Single-residue swaps in a nanobody designed against a C_GCAxxG_C_C family protein

The target is a C_GCAxxG_C_C family protein from Myxococcota, with the sequence: MAESSERALTPDEAAYVAAAREKAFVLYEGAKTPHRSCGIALAETFGVPTPAYQALRRGGITGKGSCGAIRAGEQVLGELLGDPSPTGGVTQGLRDAVSWYQQAWHARMFAGQDKPDVVCDSLVRPHGDFMGPARKAFCTNLAADVAALTAEALCRFATVRPEITRLELG

The starting nanobody, numbered sequentially along its chain, is: DVQLVESGGGVVQPGGSLRLSCVASGYPFYSSTMGWYRQAPGKEREKVAHIGLWGGTDYADSAKGRFTISRDESKNTVYLQMNSLRPEDTAAYYCRAHDHLLDENYWGQGTLVTVSS

The predicted pose of the binder on its target:
Amino acid sequence: MAESSERALTPDEAAYVAAAREKAFVLYEGAKTPHRSCGIALAETFGVPTPAYQALRRGGITGKGSCGAIRAGEQVLGELLGDPSPTGGVTQGLRDAVSWYQQAWHARMFAGQDKPDVVCDSLVRPHGDFMGPARKAFCTNLAADVAALTAEALCRFATVRPEITRLELG
Amino acid sequence: DVQLVESGGGVVQPGGSLRLSCVASGYPFYSSTMGWYRQAPGKEREKVAHIGLWGGTDYADSAKGRFTISRDESKNTVYLQMNSLRPEDTAAYYCRAHDHLLDENYWGQGTLVTVSS
Repeated sequence: MAESSERALTPDEAAYVAAAREKAFVLYEGAKTPHRSCGIALAETFGVPTPAYQALRRGGITGKGSCGAIRAGEQVLGELLGDPSPTGGVTQGLRDAVSWYQQAWHARMFAGQDKPDVVCDSLVRPHGDFMGPARKAFCTNLAADVAALTAEALCRFATVRPEITRLELG
Repeated sequence: DVQLVESGGGVVQPGGSLRLSCVASGYPFYSSTMGWYRQAPGKEREKVAHIGLWGGTDYADSAKGRFTISRDESKNTVYLQMNSLRPEDTAAYYCRAHDHLLDENYWGQGTLVTVSS
């Protein structure tokens, strides 16, 4: 893969991305606030309703589906950039954002590896027991990294993006 | 400020092994693709290996089967395990971070690997 430049984000955009990443990290980690699972952490980070994200937990509940954080990023983009009508077409903003988002995580998270395995069980297996601290750390950073990519997609393709609201800690 | 500090270089006989380390600080590690490059005297700098944040790897043909890139997120460190070293692997090895958010490249100072009998 040839290395190519995209436009650099502005400082305000970089701050937005950093805020999204931090919020998703705190939500998933569960040290400062009650734990949210991967898809739910993504939805809550961007202020979208969370119930539809319940089945994304643990790779579609079973571990055999795709990583719920990666899928949740797409769902957040759909919620924010898609046509609200169920009979509407694919908006150009959603088309561009999802295309960019998929290319970005392939390139940045998998070094451009062709057809990376994004099944939950496959991603977590190298990190030991699912209930262990290494797997938890991996998925915490993965959820946060996905939130960062989702936030960047919004900076690049959304006309208006939601504010990343602060968490009440304590 | 961004810093990448390489270590682990040295002199080794053909067939030997070395492990290079690159400790990163002062930047958002989560937005950077990490890799190793090398430059032999009189030659251009070339890619050796890249590693993605979720474990994907990509190697130059000259490194496949002999070199392994890995990372330890808890230590902000990227490694290059080099086995079956050959005299043509003699070069300065550089750690590189490409920050996709700011579209910037950061380089370490380099660590010298010499493979000689």

All structures and binding outcomes here come from prediction, and nothing has been measured.

1. W54G removes the large indole side chain of Trp54, in CDR2 of the binder. The starting design has no reliable placement on the target, so no contacts can be assigned to this residue. In the prediction, W54G seems to hurt binding. The variant cannot be placed reliably either, which leaves the loss without a structural explanation. The starting design remains the running best.

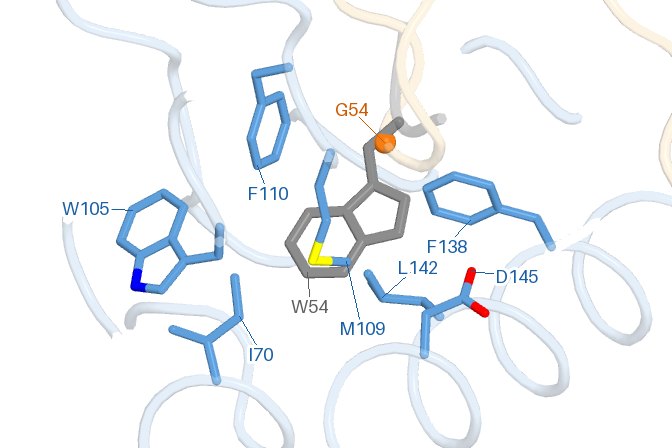
Close-up of W54G, with the old side chain in gray, the new residue in orange and target residues, including Trp105, Met109, Phe110 and Asp145, in blue. Here and below, any dashes link polar atoms that lie close in one sampled model; the text counts only contacts that most of the models share.

2. D103K reverses the charge of Asp103 in CDR3, which likewise has no assignable contacts. Next to the running best, the D103K variant is predicted to bind the target better. The binder now takes up a defined position, with Lys103 lying along target Glu6, Arg7 and Ala8 and forming a salt bridge to Glu6. This pairing, which aspartate cannot offer, probably outweighs any repulsion from target Arg108 and Arg156 nearby. D103K is carried forward.

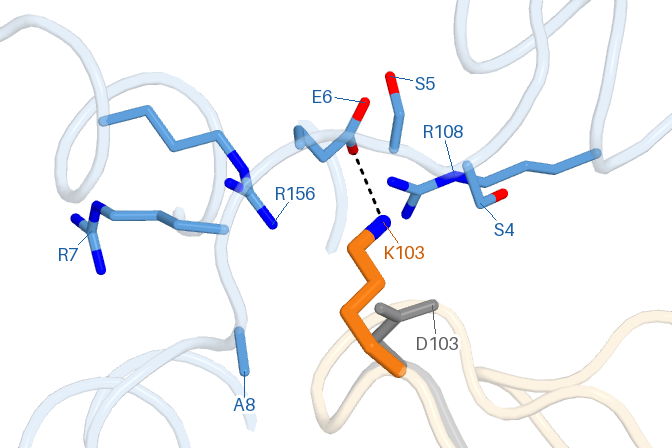
D103K with target Glu6, Arg7, Ala8, Arg108 and Arg156.

3. L101N puts a polar amide in place of Leu101 in CDR3. The leucine rests against target Leu9, Val17 and Glu152, and its backbone hydrogen-bonds to that of Leu9. The predicted outcome of L101N is a large loss of binding to the target. The binder no longer settles into a dependable position, probably because asparagine is a poor partner for the nonpolar side chains of Leu9 and Val17. Leu101 stays.

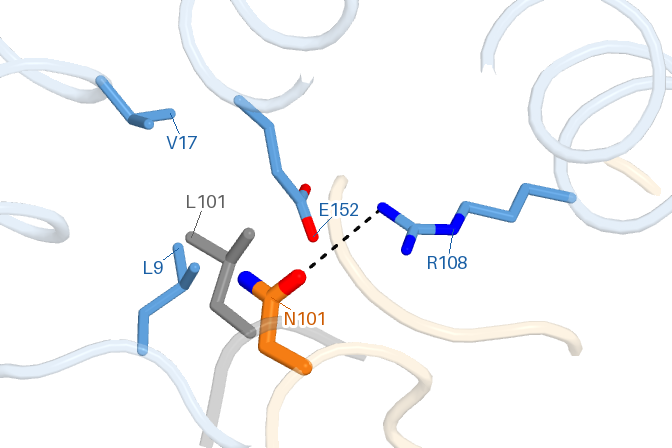
L101N with target Leu9, Val17, Arg108 and Glu152.

4. Y30N replaces Tyr30 in CDR1, which leans on target Arg21 and Ala148. The swap gives a worse predicted binder. No trustworthy arrangement of the complex emerges, so the contacts of Asn30 are unknown. A short amide presumably cannot cover this helical surface as an aromatic ring does, and the swap is dropped.

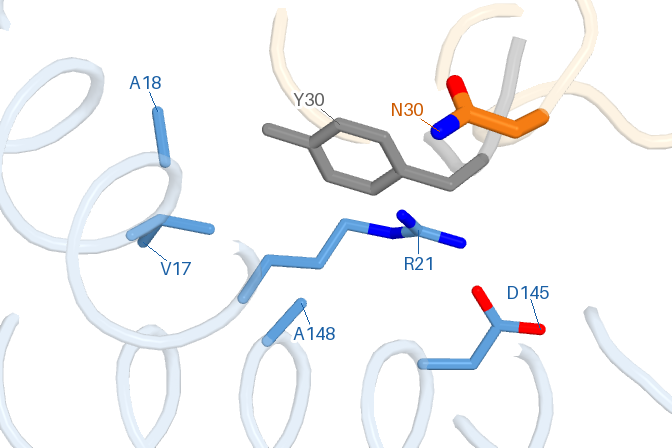
Y30N with target Val17, Ala18, Arg21, Asp145 and Ala148.

5. L101I exchanges binder Leu101, in contact with target Leu9, Val17 and Glu152, for its isomer. As modelled, the swap seems not to matter for binding. Ile101 keeps the backbone hydrogen bond and the contacts with Leu9 and Glu152, while trading Val17 for target Ala14. An aliphatic side chain of this size apparently serves with either branching pattern. The running best keeps leucine.

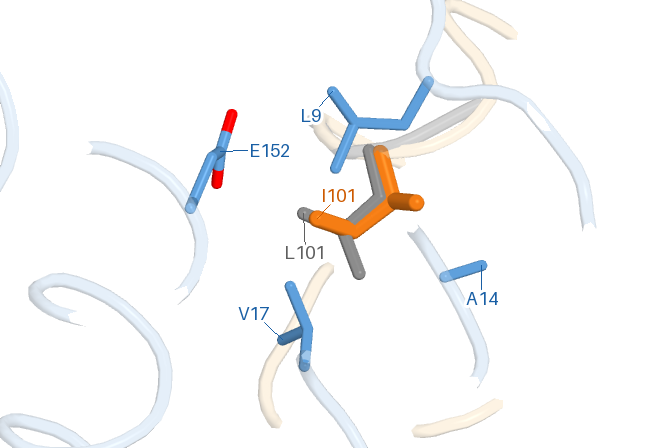
L101I with target Leu9, Ala14, Val17 and Glu152.

6. Y30W enlarges the ring system of binder Tyr30, which sits against target Arg21 and Ala148. Next to the running best, the Y30W variant is predicted to bind better. Trp30 retains both contacts and also reaches target Val17 and Ala18, although binder Leu101 loses touch with target Glu152. The broader indole probably buries more nonpolar helix surface. Y30W joins D103K in the running best.

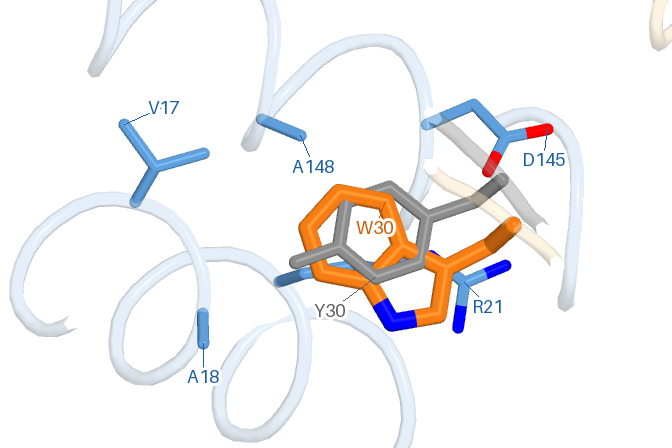
Y30W with target Val17, Ala18, Arg21, Asp145 and Ala148.

7. W30F substitutes a single ring for the indole of binder Trp30, which spans target Val17, Ala18, Arg21 and Ala148. The computed outcome is a loss of binding to the target. Phe30 touches Ala18, Arg21 and Ala148 but, like tyrosine, misses Val17. This suggests that the reach of the side chain matters beyond its aromatic character. Trp30 stays.

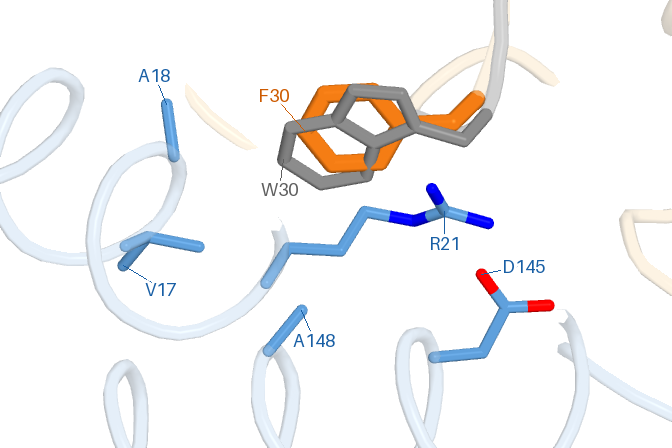
W30F with target Val17, Ala18, Arg21, Asp145 and Ala148.

8. H50Y places a larger aromatic residue at His50 in CDR2, which touches Met1 at the start of the target chain. The swap brings no change in predicted binding. Tyr50 meets the same methionine and gains no other partner. Chain ends are often mobile, so this contact may be worth little. The running best keeps His50.

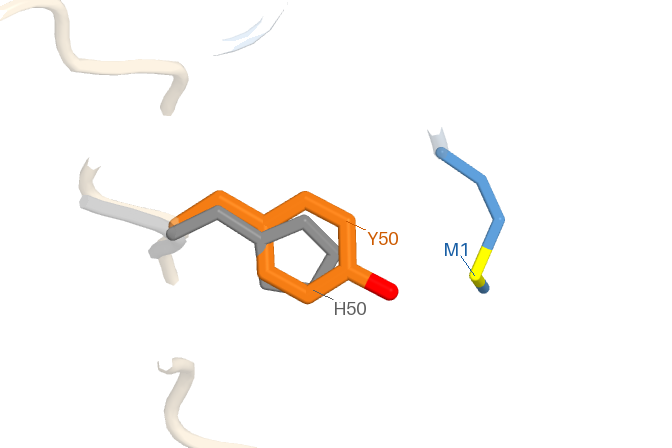
H50Y with target Met1.

9. H50M replaces the same binder histidine, beside target Met1, with a flexible nonpolar chain. This swap also seems not to matter for predicted binding. Met50 gives up Met1 and only grazes target Ala111, and the salt bridge between binder Arg96 and target Glu3 disappears. Neither lost contact with the tip of the target chain therefore looks essential. His50 is again retained.

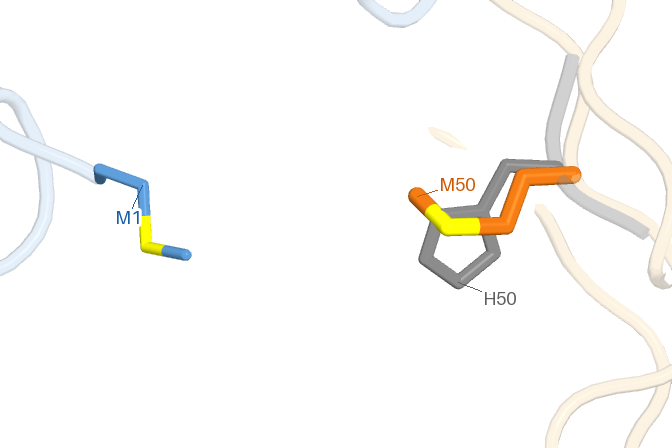
H50M with target Met1.

10. L53G strips the side chain from Leu53 in CDR2, which lies against target Met109 and makes backbone-to-backbone hydrogen bonds with target Arg108 and Met109. Next to the running best, the L53G variant is expected to bind better. Gly53 keeps only the backbone bond to Met109, so the contacts do not explain the gain. One possibility is that glycine lets the loop meet the target with less strain. L53G is carried forward with Y30W/D103K.

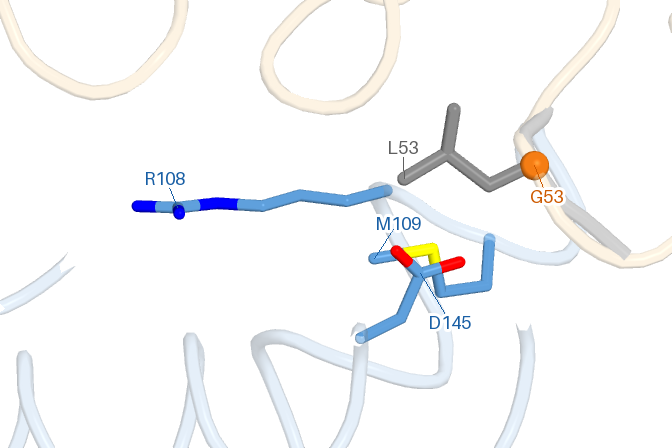
L53G with target Arg108, Met109 and Asp145.

11. L101R introduces a long, charged side chain at binder Leu101, which now contacts target Leu9 and Val17 and still bonds to the Leu9 backbone. The predicted outcome is a large loss of binding. Arg101 preserves the interactions with Leu9 and adds a hydrogen bond to the backbone of target Ala14, but leaves Val17. Binder Lys103 also loses its salt bridge to target Glu6. The new bond probably cannot repay the cost of putting charge on a nonpolar patch and disturbing the loop. Leu101 stays.

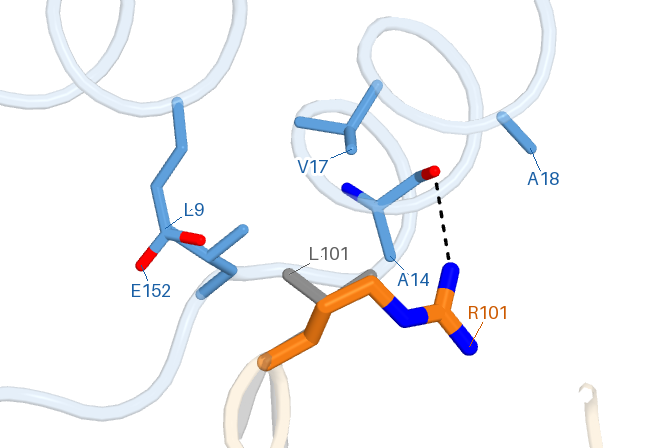
L101R with target Leu9, Ala14, Val17, Ala18 and Glu152.

12. T57D adds a negative charge at Thr57 in CDR2, which only brushes target Phe110, Ala111 and Gln113. The swap leaves computed binding about the same. Asp57 makes a backbone hydrogen bond to Gln113, but at the rim of an interface such a bond may simply replace one with water. The swap is not kept.

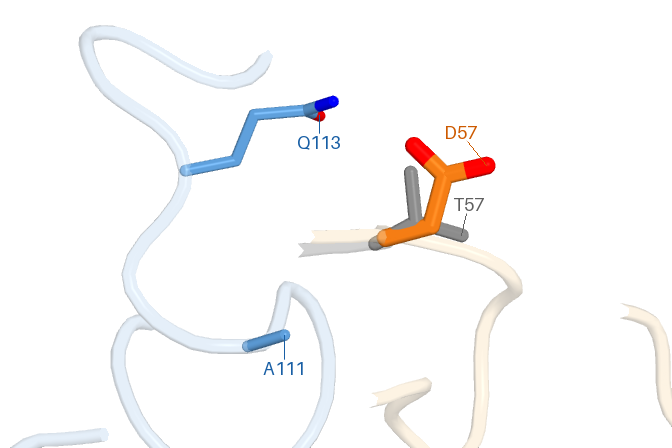
T57D with target Ala111 and Gln113.

13. K103G removes the side chain of binder Lys103, which runs along target Glu6, Arg7 and Ala8, pairs with Glu6, and lies near the positive charges of target Arg108 and Arg156. In the prediction, K103G seems to hurt binding. Gly103 makes no lasting contact with the target. The earlier benefit of lysine thus appears to involve its own interactions as well as any relief from removing aspartate. Lys103 stays.

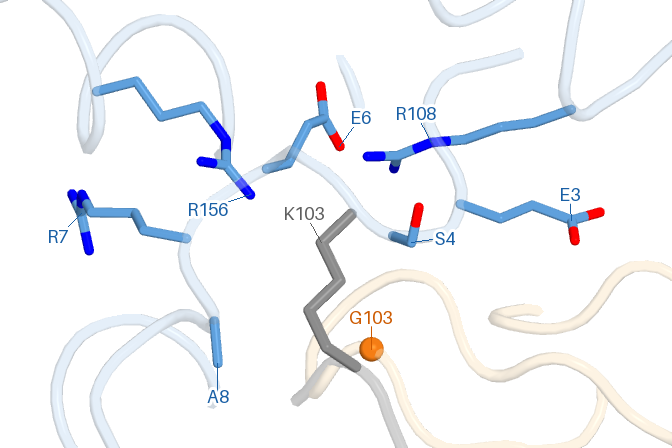
K103G with target Glu6, Arg7, Ala8, Arg108 and Arg156.

14. T57V exchanges a hydroxyl for a methyl group at binder Thr57, in glancing contact with target Phe110, Ala111 and Gln113. Next to the running best, the T57V variant is predicted to bind about equally well. Val57 only skims Ala111 and Gln113. With polar, acidic and nonpolar residues faring alike, this side chain probably contributes little. Threonine is retained.

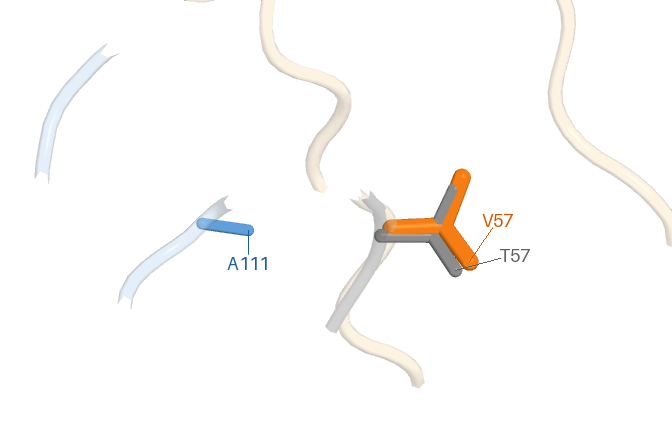
T57V with target Ala111.

15. L101W puts a bulky aromatic residue at binder Leu101, which nestles against target Leu9 and Val17. The modelled outcome is a large loss of binding. Trp101 keeps these contacts and the backbone bond to Leu9, and extends to target Ala148, but binder Trp30 loses both Val17 and Ala148. The two indoles appear to compete for one surface, so the added contact comes at the expense of CDR1. Leu101 stays.

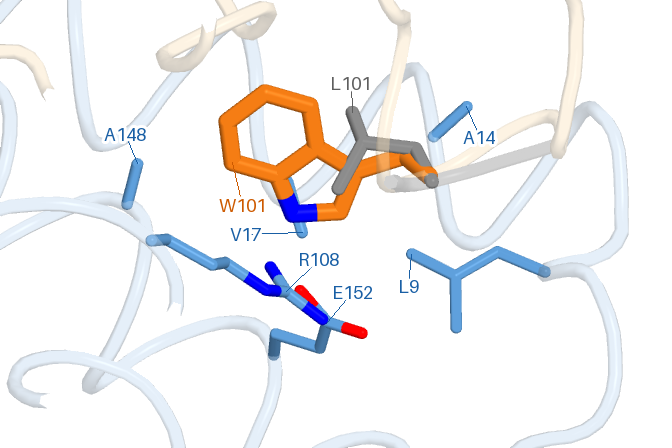
L101W with target Leu9, Ala14, Val17, Ala148 and Glu152.

16. G52K adds a long, positive side chain at Gly52 in CDR2, which lightly contacts target Arg108, Met109 and Ala111. The swap gives a far worse predicted binder. Lys52 presses against target Ala107 and Arg108 and hydrogen-bonds to the Ala107 backbone, while binder Gly53 and Gly56 lose their backbone bonds to target Met109. Making room for lysine probably pushes the loop out of its close fit. Gly52 stays.

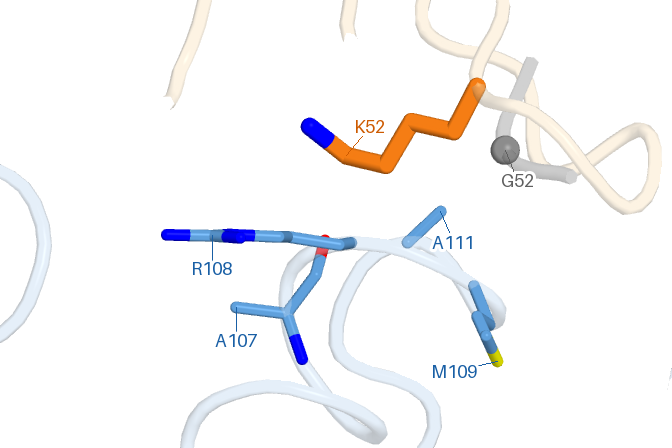
G52K with target Ala107, Arg108, Met109 and Ala111.

17. H98Q substitutes glutamine for His98 in CDR3, which rests on target Glu3. The swap seems not to matter for predicted binding. Gln98 has no consistent partner on the target, which again suggests that contact with Glu3 adds little. The running best keeps His98.

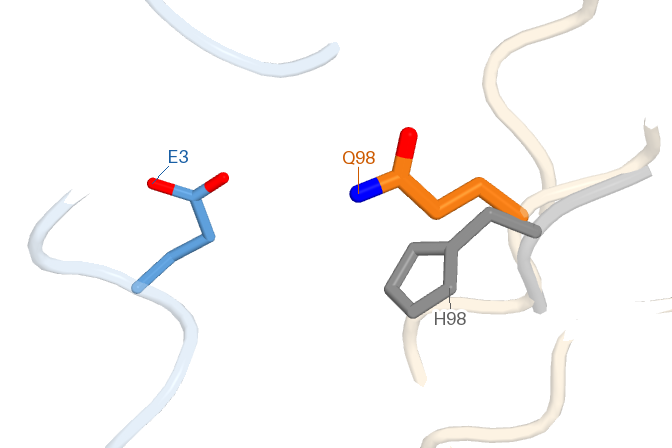
H98Q with target Glu3.

18. G56T places a branched side chain at Gly56 in CDR2, whose backbone hydrogen-bonds to that of target Met109. Next to the running best, the G56T variant is predicted to bind far worse. Thr56 contacts target Phe110 and Ala111, but neither it nor binder Gly53 retains the bond to Met109. Binder Trp54 also parts from target Trp105, and binder Lys103 from target Arg7. The loop probably needs the small size or backbone freedom of glycine here to seat the binder. Gly56 stays.

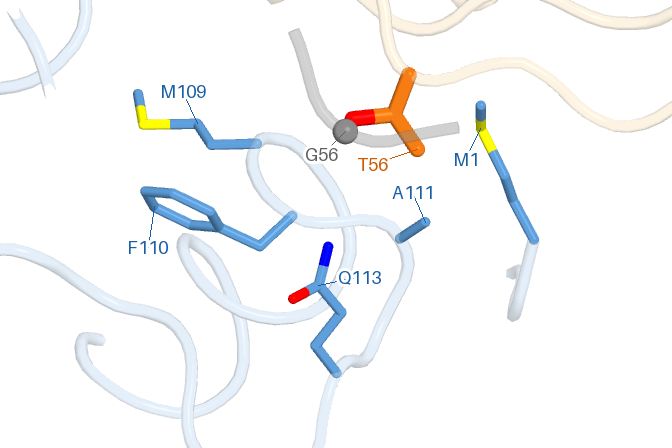
G56T with target Met109, Phe110, Ala111 and Gln113.

The best design overall is Y30W/L53G/D103K. It is predicted to bind far better than the starting nanobody, with moderate confidence in the modelled interface. Its sequence is: DVQLVESGGGVVQPGGSLRLSCVASGYPFWSSTMGWYRQAPGKEREKVAHIGGWGGTDYADSAKGRFTISRDESKNTVYLQMNSLRPEDTAAYYCRAHDHLLKENYWGQGTLVTVSS

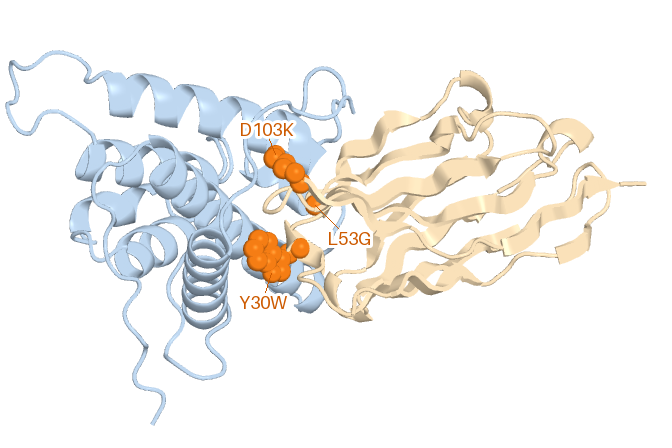
The whole final complex, with the target in pale blue, the binder in pale orange and the side chains that differ from the start as orange spheres.

The predictions favor a binder that engages this target with all three loops. In CDR2, they favor keeping Trp54, which in the final model sits among target Ile70, Trp105, Met109, Phe110, Leu142, Asp145 and Val146, and hydrogen-bonds to Asp145 and the Met109 backbone. Filling this largely nonpolar site probably explains its advantage over glycine. Around it, glycine is preferred to the one alternative tried at each of binder positions 52, 53 and 56, apparently because the loop binds Met109 closely through its main chain.

In CDR1 and CDR3, the predictions favor tryptophan at binder position 30, broad enough to cover target Val17, Ala18, Arg21 and Ala148, and a medium aliphatic residue, leucine or isoleucine, at position 101 against target Leu9. At position 103 they favor lysine, paired with target Glu6. Binder positions 50, 57 and 98 tolerate the swaps tried but gain nothing from them.

The changes to avoid, by these predictions, are smaller side chains at binder position 30, glycine at 54, aspartate or glycine at 103, polar, charged or oversized residues at 101, and added bulk at 52 or 56. A new local contact is a poor trade when it displaces the binder's Trp30, breaks the salt bridge to target Glu6 or pulls CDR2 off the backbone of target Met109.